# Side-chain replacements in a minibinder against a YqcI/YcgG family protein

The target was a YqcI/YcgG family protein from Actinomycetes, possibly a single domain of it.

Target sequence: MAENVIGEIPEWGPECIRDLQETLLSSTSPFPCTFAVSGTKRDSLRFGFVESLDDRSTWDALGDTLDAYLSGYKELGRETSLIVFFRPDGRTRTMEEYRAKFWSVLQHLHDTDESPWPAEVPHDTDDPWWEFSYGDTPIFVVCNTPAHVLRRSRHSPVFFITFQPRWVFEELGADTAPGAAARRIIRKRLSRYDAVEASEELGSYGDPDNREWRQYFLADSSDAPEAEAGRCPFRPRDGERVTAGQATGLDSTMRLEPRTVGDV

Its site combined a helical stretch from A177 to R192, bearing both nonpolar and basic side chains, with helical T34, F35 and K41 and loop residues P30, R78, E79, E171 and L172. The binder, 76 residues long, met it mainly through helices 3 and 4.

Starting binder: DDEEERRKEAFLERHPDFKRKYDRIIDDGRRTGDTAAAFFAENILQAVVDDDEEDEELYEEAMEALSLYLEYLDRR

The two are predicted to dock like this:
Amino acid sequence: MAENVIGEIPEWGPECIRDLQETLLSSTSPFPCTFAVSGTKRDSLRFGFVESLDDRSTWDALGDTLDAYLSGYKELGRETSLIVFFRPDGRTRTMEEYRAKFWSVLQHLHDTDESPWPAEVPHDTDDPWWEFSYGDTPIFVVCNTPAHVLRRSRHSPVFFITFQPRWVFEELGADTAPGAAARRIIRKRLSRYDAVEASEELGSYGDPDNREWRQYFLADSSDAPEAEAGRCPFRPRDGERVTAGQATGLDSTMRLEPRTVGDV
Amino acid sequence: DDEEERRKEAFLERHPDFKRKYDRIIDDGRRTGDTAAAFFAENILQAVVDDDEEDEELYEEAMEALSLYLEYLDRR
Repeated sequence: MAENVIGEIPEWGPECIRDLQETLLSSTSPFPCTFAVSGTKRDSLRFGFVESLDDRSTWDALGDTLDAYLSGYKELGRETSLIVFFRPDGRTRTMEEYRAKFWSVLQHLHDTDESPWPAEVPHDTDDPWWEFSYGDTPIFVVCNTPAHVLRRSRHSPVFFITFQPRWVFEELGADTAPGAAARRIIRKRLSRYDAVEASEELGSYGDPDNREWRQYFLADSSDAPEAEAGRCPFRPRDGERVTAGQATGLDSTMRLEPRTVGDV
Repeated sequence: DDEEERRKEAFLERHPDFKRKYDRIIDDGRRTGDTAAAFFAENILQAVVDDDEEDEELYEEAMEALSLYLEYLDRR
């Protein structure tokens, strides 16, 4: 346990890790995302902790944790991701409150990031190829909350965020016929695990209406209104360079599979 | 762990067509040092073993996935 933690382990931390591992390794309710299951079995997952979801002064620990993770994550294997738990406080917030906290955390990371935005990632959040990035690294992000009930794959008794660097997906055949077959299998497993149908936001690369960031924080069901439906809550820093032309040289070979790897 | 391994081994013994495809992908990965092949095949096996043989369509999709991966390997 301590070997898989970045930073100090708070007294509430071990229970969070054990609860997640029990969910991912359950034989009676098999978790849909086999990447997450494999990462758990191979000890490729890393864990971090933030002492308060409400006290922003504690969020700098997240940047420190992510910096440390990104400095060596490729040595952990392709099944790696970073999971960061926020201290539980006995209070269940509304879905809207958790969504706002999630985006505020990502905004904080961006506002305090000392690295430039990756040259291969567009700055415009309306660009279908936009992806959250930190430390010069494109990252697929997933949030689990206590407010998720029907979408069990996004439920957790503790608010946590999963960070999966784009590199994780590059050699899994994501854009290939076998990759597409694997995704169908995972979506079938997901529809049995959740009490609702798979989100329409789990889109395909190349779809001009696809926005990966809509997958980071899913509504609990398709009937719930999506906050800010036309616009991403994320705001690029003033002075960031924005050029649509710079994406043309890199986009086709750098495509990320947004589907179900983190969606579990 | 040991029980899961036994379940996987039992599944493979009961499904020789699946096992032949699975083993070919695993062997190719060992021969070439390609960890992605093993990772792919192991994830497909996990999915069907988790289903406990209740879904024929899932089994067929898993067989197709392995076949497509073998075609992918033959082309590179």

Nothing was tested experimentally; all structures and effects on binding were computed. Each variant was built on and compared with the reference, the best design up to that point. All replacements were in the binder.

## Variant 1

E61H and E64A together ranked far lower than the starting design. Binder E61 had rested against target I185, and E64 had formed a salt bridge with target R184. The variant could not be placed reliably on the target, leaving the cause unresolved.

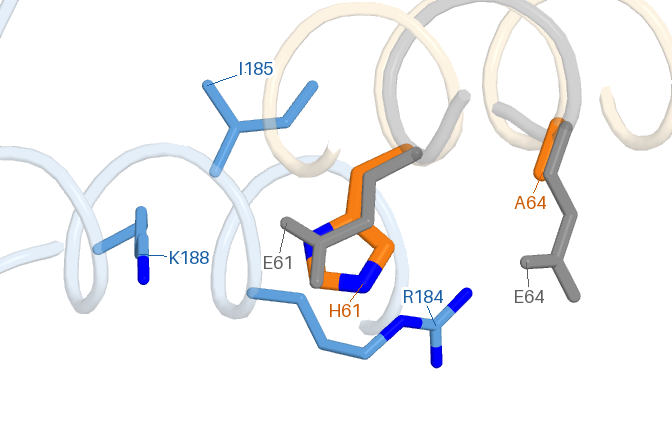
E61H and E64A near target R184, I185 and K188, with old side chains gray, new ones orange and target residues blue. In every panel, a dashed line is a polar contact in that particular model; the text follows the consensus of the predictions, so the two can differ.

## Variant 2

A36V, in helix 3, was predicted to be neutral. Valine kept alanine's contact with target E171 and also reached L172, as did binder F40 and Y69. The added packing brought no evident advantage, and the reference stood.

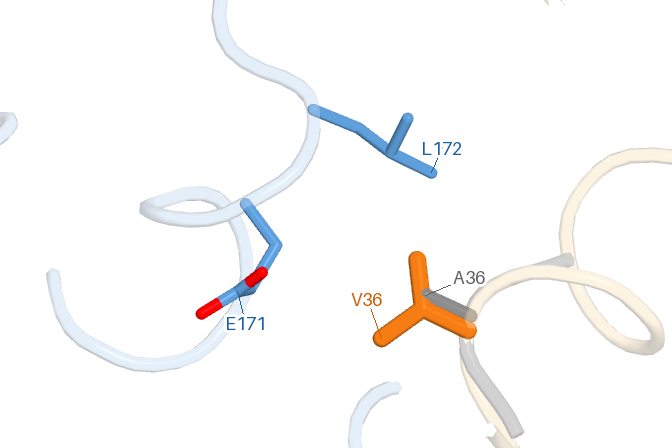
A36V beside target E171 and L172.

## Variant 3

With N43R, E61F and A62N, the modelled interaction became much weaker, and no dependable complex emerged. Binder N43 had hydrogen-bonded to target T34 and packed against F35, while E61 and, marginally, A62 had touched target I185. Arginine may have been too long for position 43, but it was not tested alone.

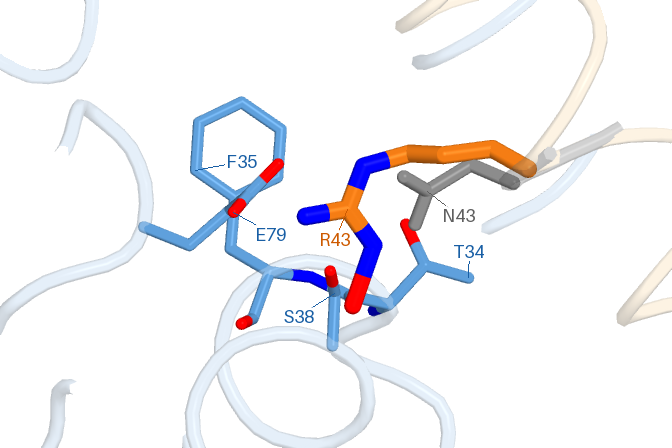
N43R with target T34, F35 and E79.

## Variant 4

The single replacement E61L, in helix 4, strengthened the modelled interaction. Glutamate had packed against target I185; leucine contacted both I185 and R184. A nonpolar side chain plausibly suited the isoleucine and the arginine's hydrocarbon stem better than a carboxylate did. Binder D51 also gained a salt bridge to target R189. This variant became the reference.

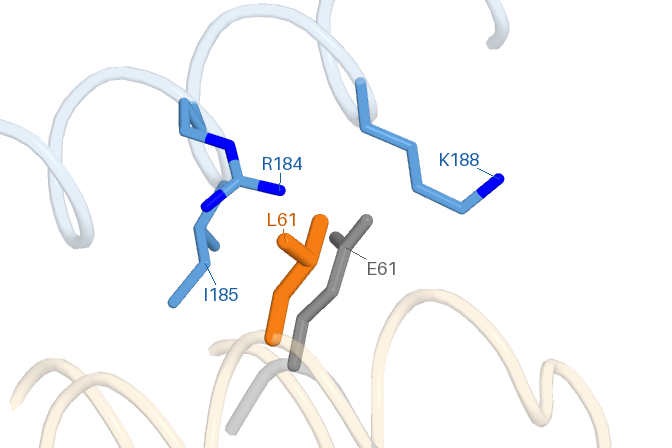
E61L among target R184, I185 and K188.

## Variant 5

Combining N43R, D55E and Y69W was predicted to be strongly deleterious. In the reference, N43 had hydrogen-bonded to target T34 and the F35 backbone, D55 had paired with target K188 and R192, and Y69 had lain against target P178. The new pose was too uncertain to interpret, although N43R, shared with variant 3, was again a suspect.

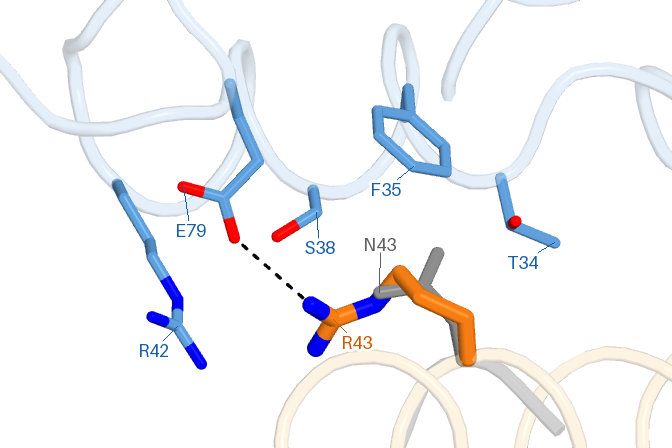
N43R near target T34, F35 and R42.

## Variant 6

E4A, A47G and D55H left the ranking essentially unchanged. Binder A4 packed against target K41 in place of a salt bridge, G47 traded packing on target R189 for a backbone hydrogen bond, and H55 lost the bridges to target K188 and R192. New packing by binder I44 and A65 may have compensated. The replacements were not kept.

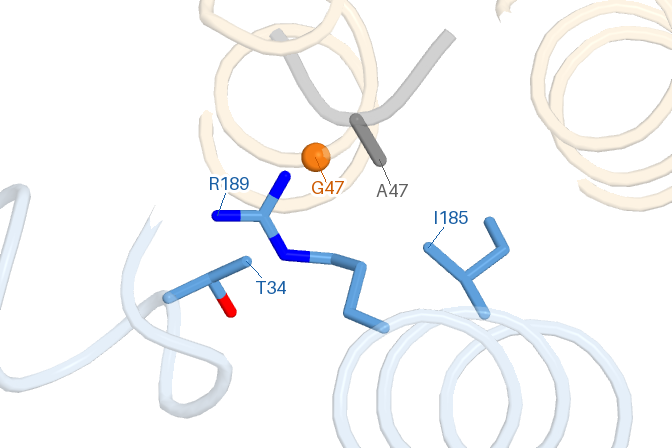
A47G with target T34, I185 and R189.

## Variant 7

The pair A36V and F39I ranked higher. V36 again added target L172 to its contact with E171. Phenylalanine 39 had touched target F35, E79 and L172, whereas isoleucine lay against R78 and E79, and binder N43 gained a hydrogen bond to target E79. Since A36V alone had been neutral earlier, the gain probably required F39I, perhaps in concert with valine. Both entered the reference.

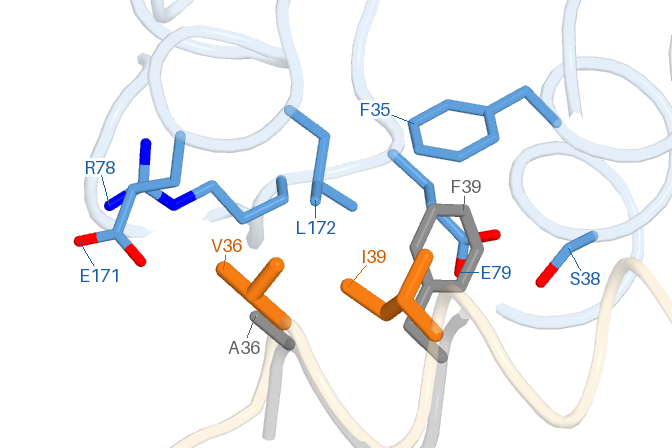
F39I and A36V with target F35, R78, E79 and L172.

## Variant 8

Introducing E54R, L58R and L68R made the modelled interaction far weaker, with no trustworthy pose. Binder E54 had grazed target R192, L58 had packed against target I185 and K188, and L68 against target A177 and P178. Three arginines facing an already basic helix probably introduced repulsion and disturbed nonpolar packing.

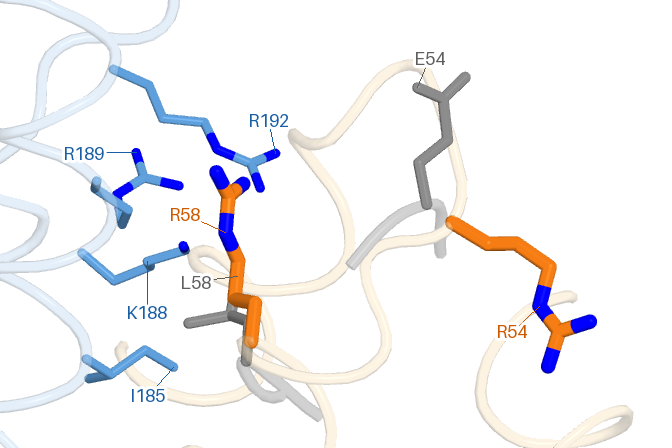
L58R and E54R facing target I185, K188, R189 and R192.

## Variant 9

F40L, E42D and D55T ranked far below the reference. Binder L40 kept target L172 but exchanged P178 for F35, D42 lost a marginal contact with target R42, and T55 gave up the bridges to target K188 and R192. Because variant 6 had tolerated losing those bridges, other changes probably contributed, including the loss of the hydrogen bond from binder N43 to target E79.

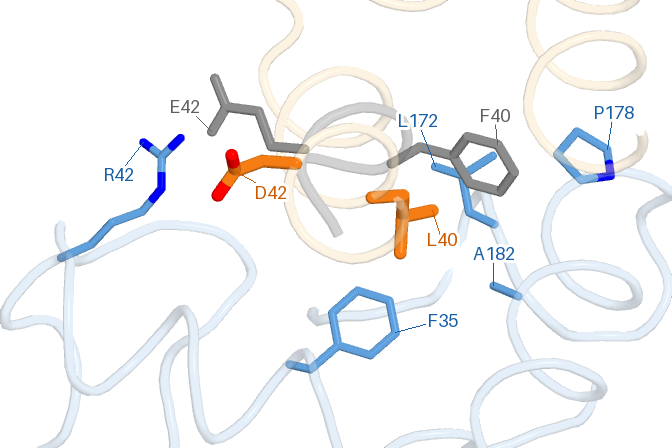
F40L and E42D with target F35, R42, L172 and P178.

## Variant 10

The set E42D, A47L and R76L was predicted to be highly deleterious. Binder D42 gained a salt bridge to target R42, L47 reached beyond target R189 to T34 and I185, and L76 lost a faint contact with target E171. However, binder N43 lost all its hydrogen bonds to the target, suggesting that the bulkier leucine at nearby position 47 displaced it.

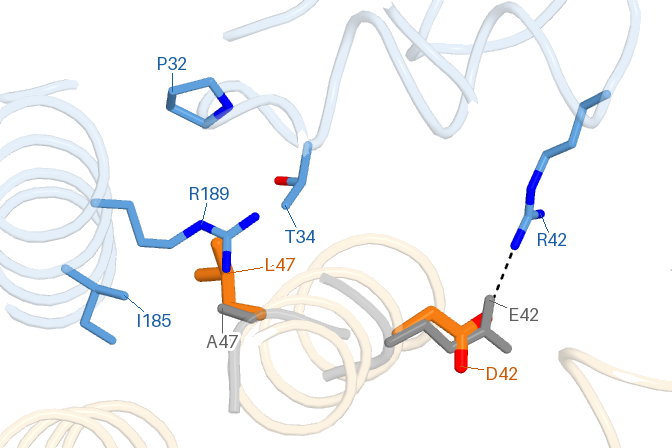
A47L and E42D with target T34, R42, I185 and R189.

## Variant 11

With T35E, F40Y and L68A, the modelled interaction grew stronger. Binder T35 had only brushed target R78; glutamate packed against it and formed a salt bridge. Y40 preserved the ring's contacts with target L172 and P178 and added a hydrogen bond to the P178 backbone, presumably through its hydroxyl. A68 still touched target A177 and P178. The new polar bonds offered a likely explanation, though no replacement was isolated. All three were carried forward.

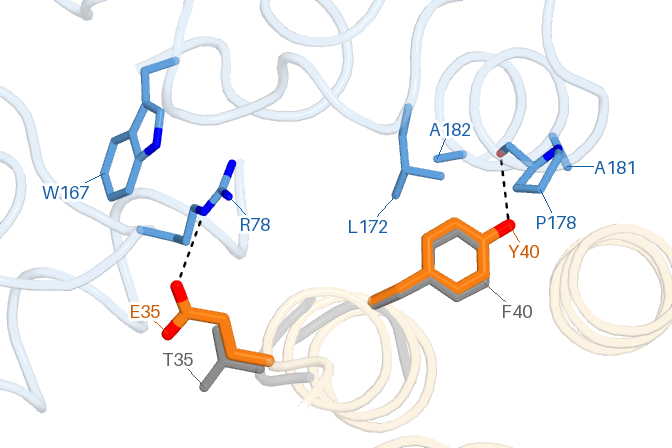
F40Y and T35E with target R78, L172 and P178.

## Variant 12

N43W with D51P ranked lower. Tryptophan retained a hydrogen bond to target T34 and packed widely, reaching A182, I185 and I186, but lacked asparagine's bonds to E79 and the F35 backbone. Proline removed the binder loop's salt bridge from position 51 to target R192. The extra packing apparently did not offset these losses.

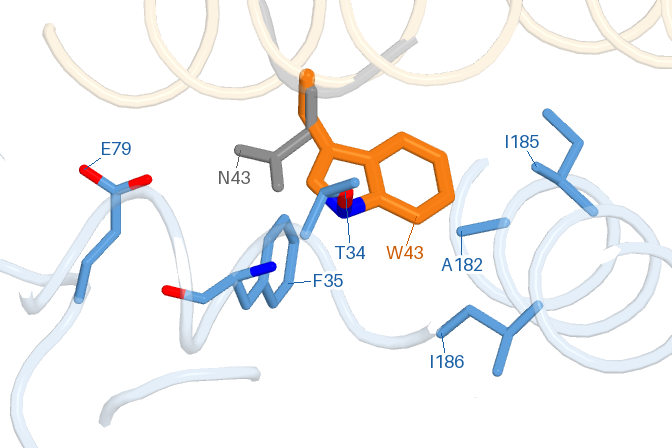
N43W among target T34, F35, E79, I185 and I186.

## Variant 13

Together, E4D, S67D and R75A were predicted to be neutral and were not adopted. Binder D4 maintained the salt bridge to target K41, and helix 4 positions 67 and 75 made no lasting target contact before or after.

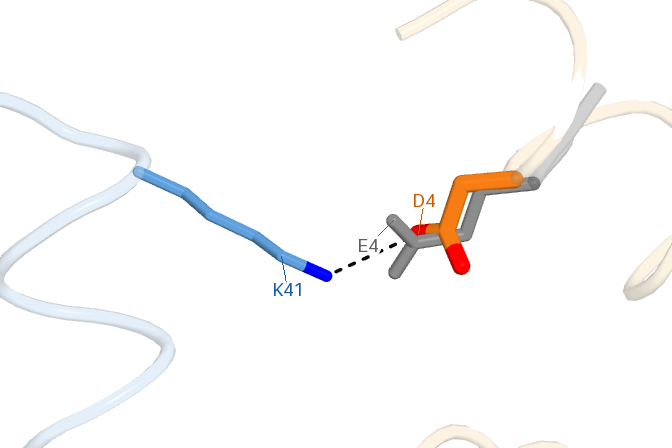
E4D beside target K41.

## Variant 14

E4N, E57K and L58K weakened the modelled interaction. Binder N4 and K57 lost the salt bridges to target K41 and K188, respectively, while position 58 remained only loosely engaged. Binder E35 also lost its bridge to target R78. Two lysines near the basic helix were plausibly unfavorable.

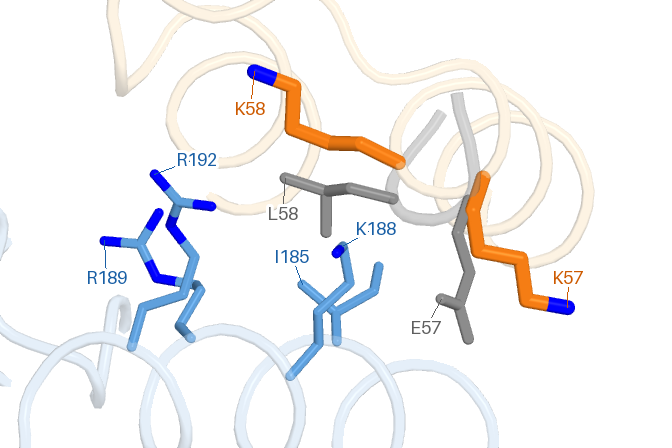
L58K and E57K near target K188, R189 and R192.

## Variant 15

The variant carrying A47I, L58K and L61V ranked much lower and gave no credible complex. Binder A47 had packed against target R189 and L61 against target R184 and K188, with L58 at the fringe. Crowding at 47, positive charge at 58 and shorter reach at 61 were all possible causes.

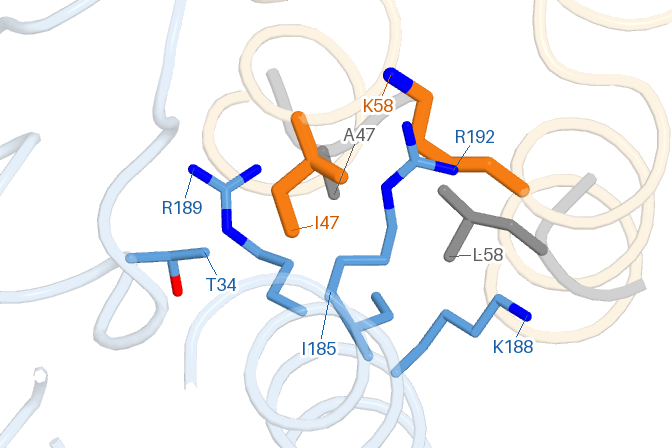
A47I and L58K with target T34, I185, K188 and R189.

## Variant 16

E35V, L58I and L61F were jointly predicted to be deleterious. Binder I58 packed against target K188 and R189, F61 added target I185, and binder E54 and E64 gained salt bridges. V35, however, lost contact with target R78 altogether, which may have outweighed those gains.

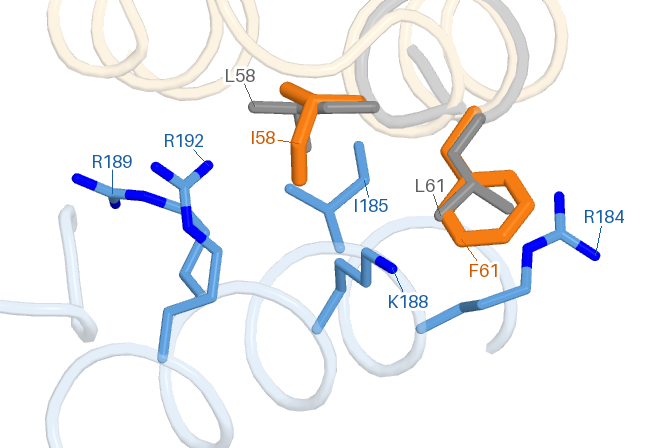
L61F and L58I along target R184, I185, K188 and R189.

## Variant 17

L61A alone gave a weaker modelled interaction. Leucine had lain against target R184 and K188, whereas alanine only skimmed I185, and binder E57 stopped packing against K188. Position 61 therefore seemed to need reach as well as nonpolar character.

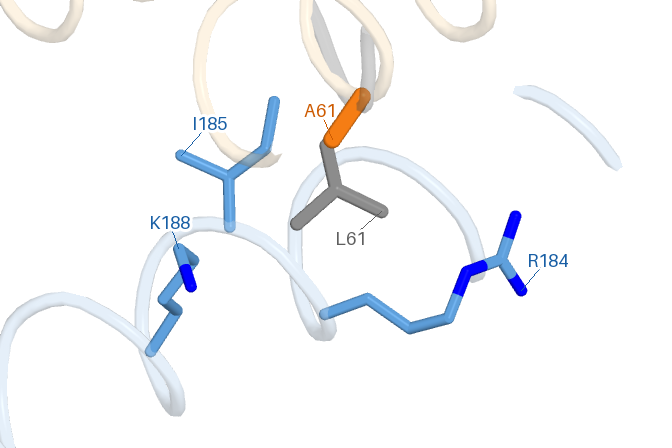
L61A with target R184, I185 and K188.

## Final design and preferences of the site

Variant 11 was the best overall, carrying T35E, A36V, F39I, F40Y, E61L and L68A. It ranked far above the starting design, with a confidently predicted interface.

Final binder: DDEEERRKEAFLERHPDFKRKYDRIIDDGRRTGDEVAAIYAENILQAVVDDDEEDEELYELAMEALSAYLEYLDRR

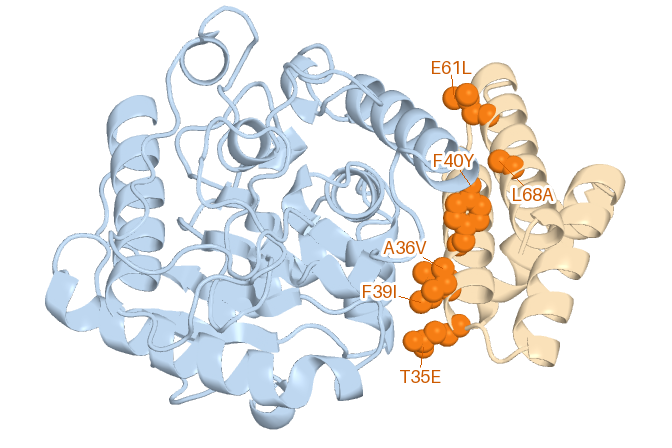
The final complex, with the target pale blue, the binder pale orange and side chains differing from the start as orange spheres.

The predictions favored leucine at binder position 61, against the stems of target R184 and K188, over both glutamate and alanine. Other preferences were less certain because they came from combined replacements. On helix 3, these were glutamate at 35 for target R78, branched nonpolar residues at 36 and 39 for target L172 and R78/E79, tyrosine at 40 for target P178, and a small residue at 47. Asparagine at 43 supplied hydrogen bonds to target T34, F35 and E79.

Binder A68, Y69 and Y72 covered target P178, while acidic D50, D51, D55 and E57 complemented target K188, R189 and R192, although not every salt bridge appeared essential. The predictions argued against positive charges facing that basic helix, bulky side chains at binder positions 43 and 47, and extra packing obtained at the expense of the polar bonds made by binder E35 and N43.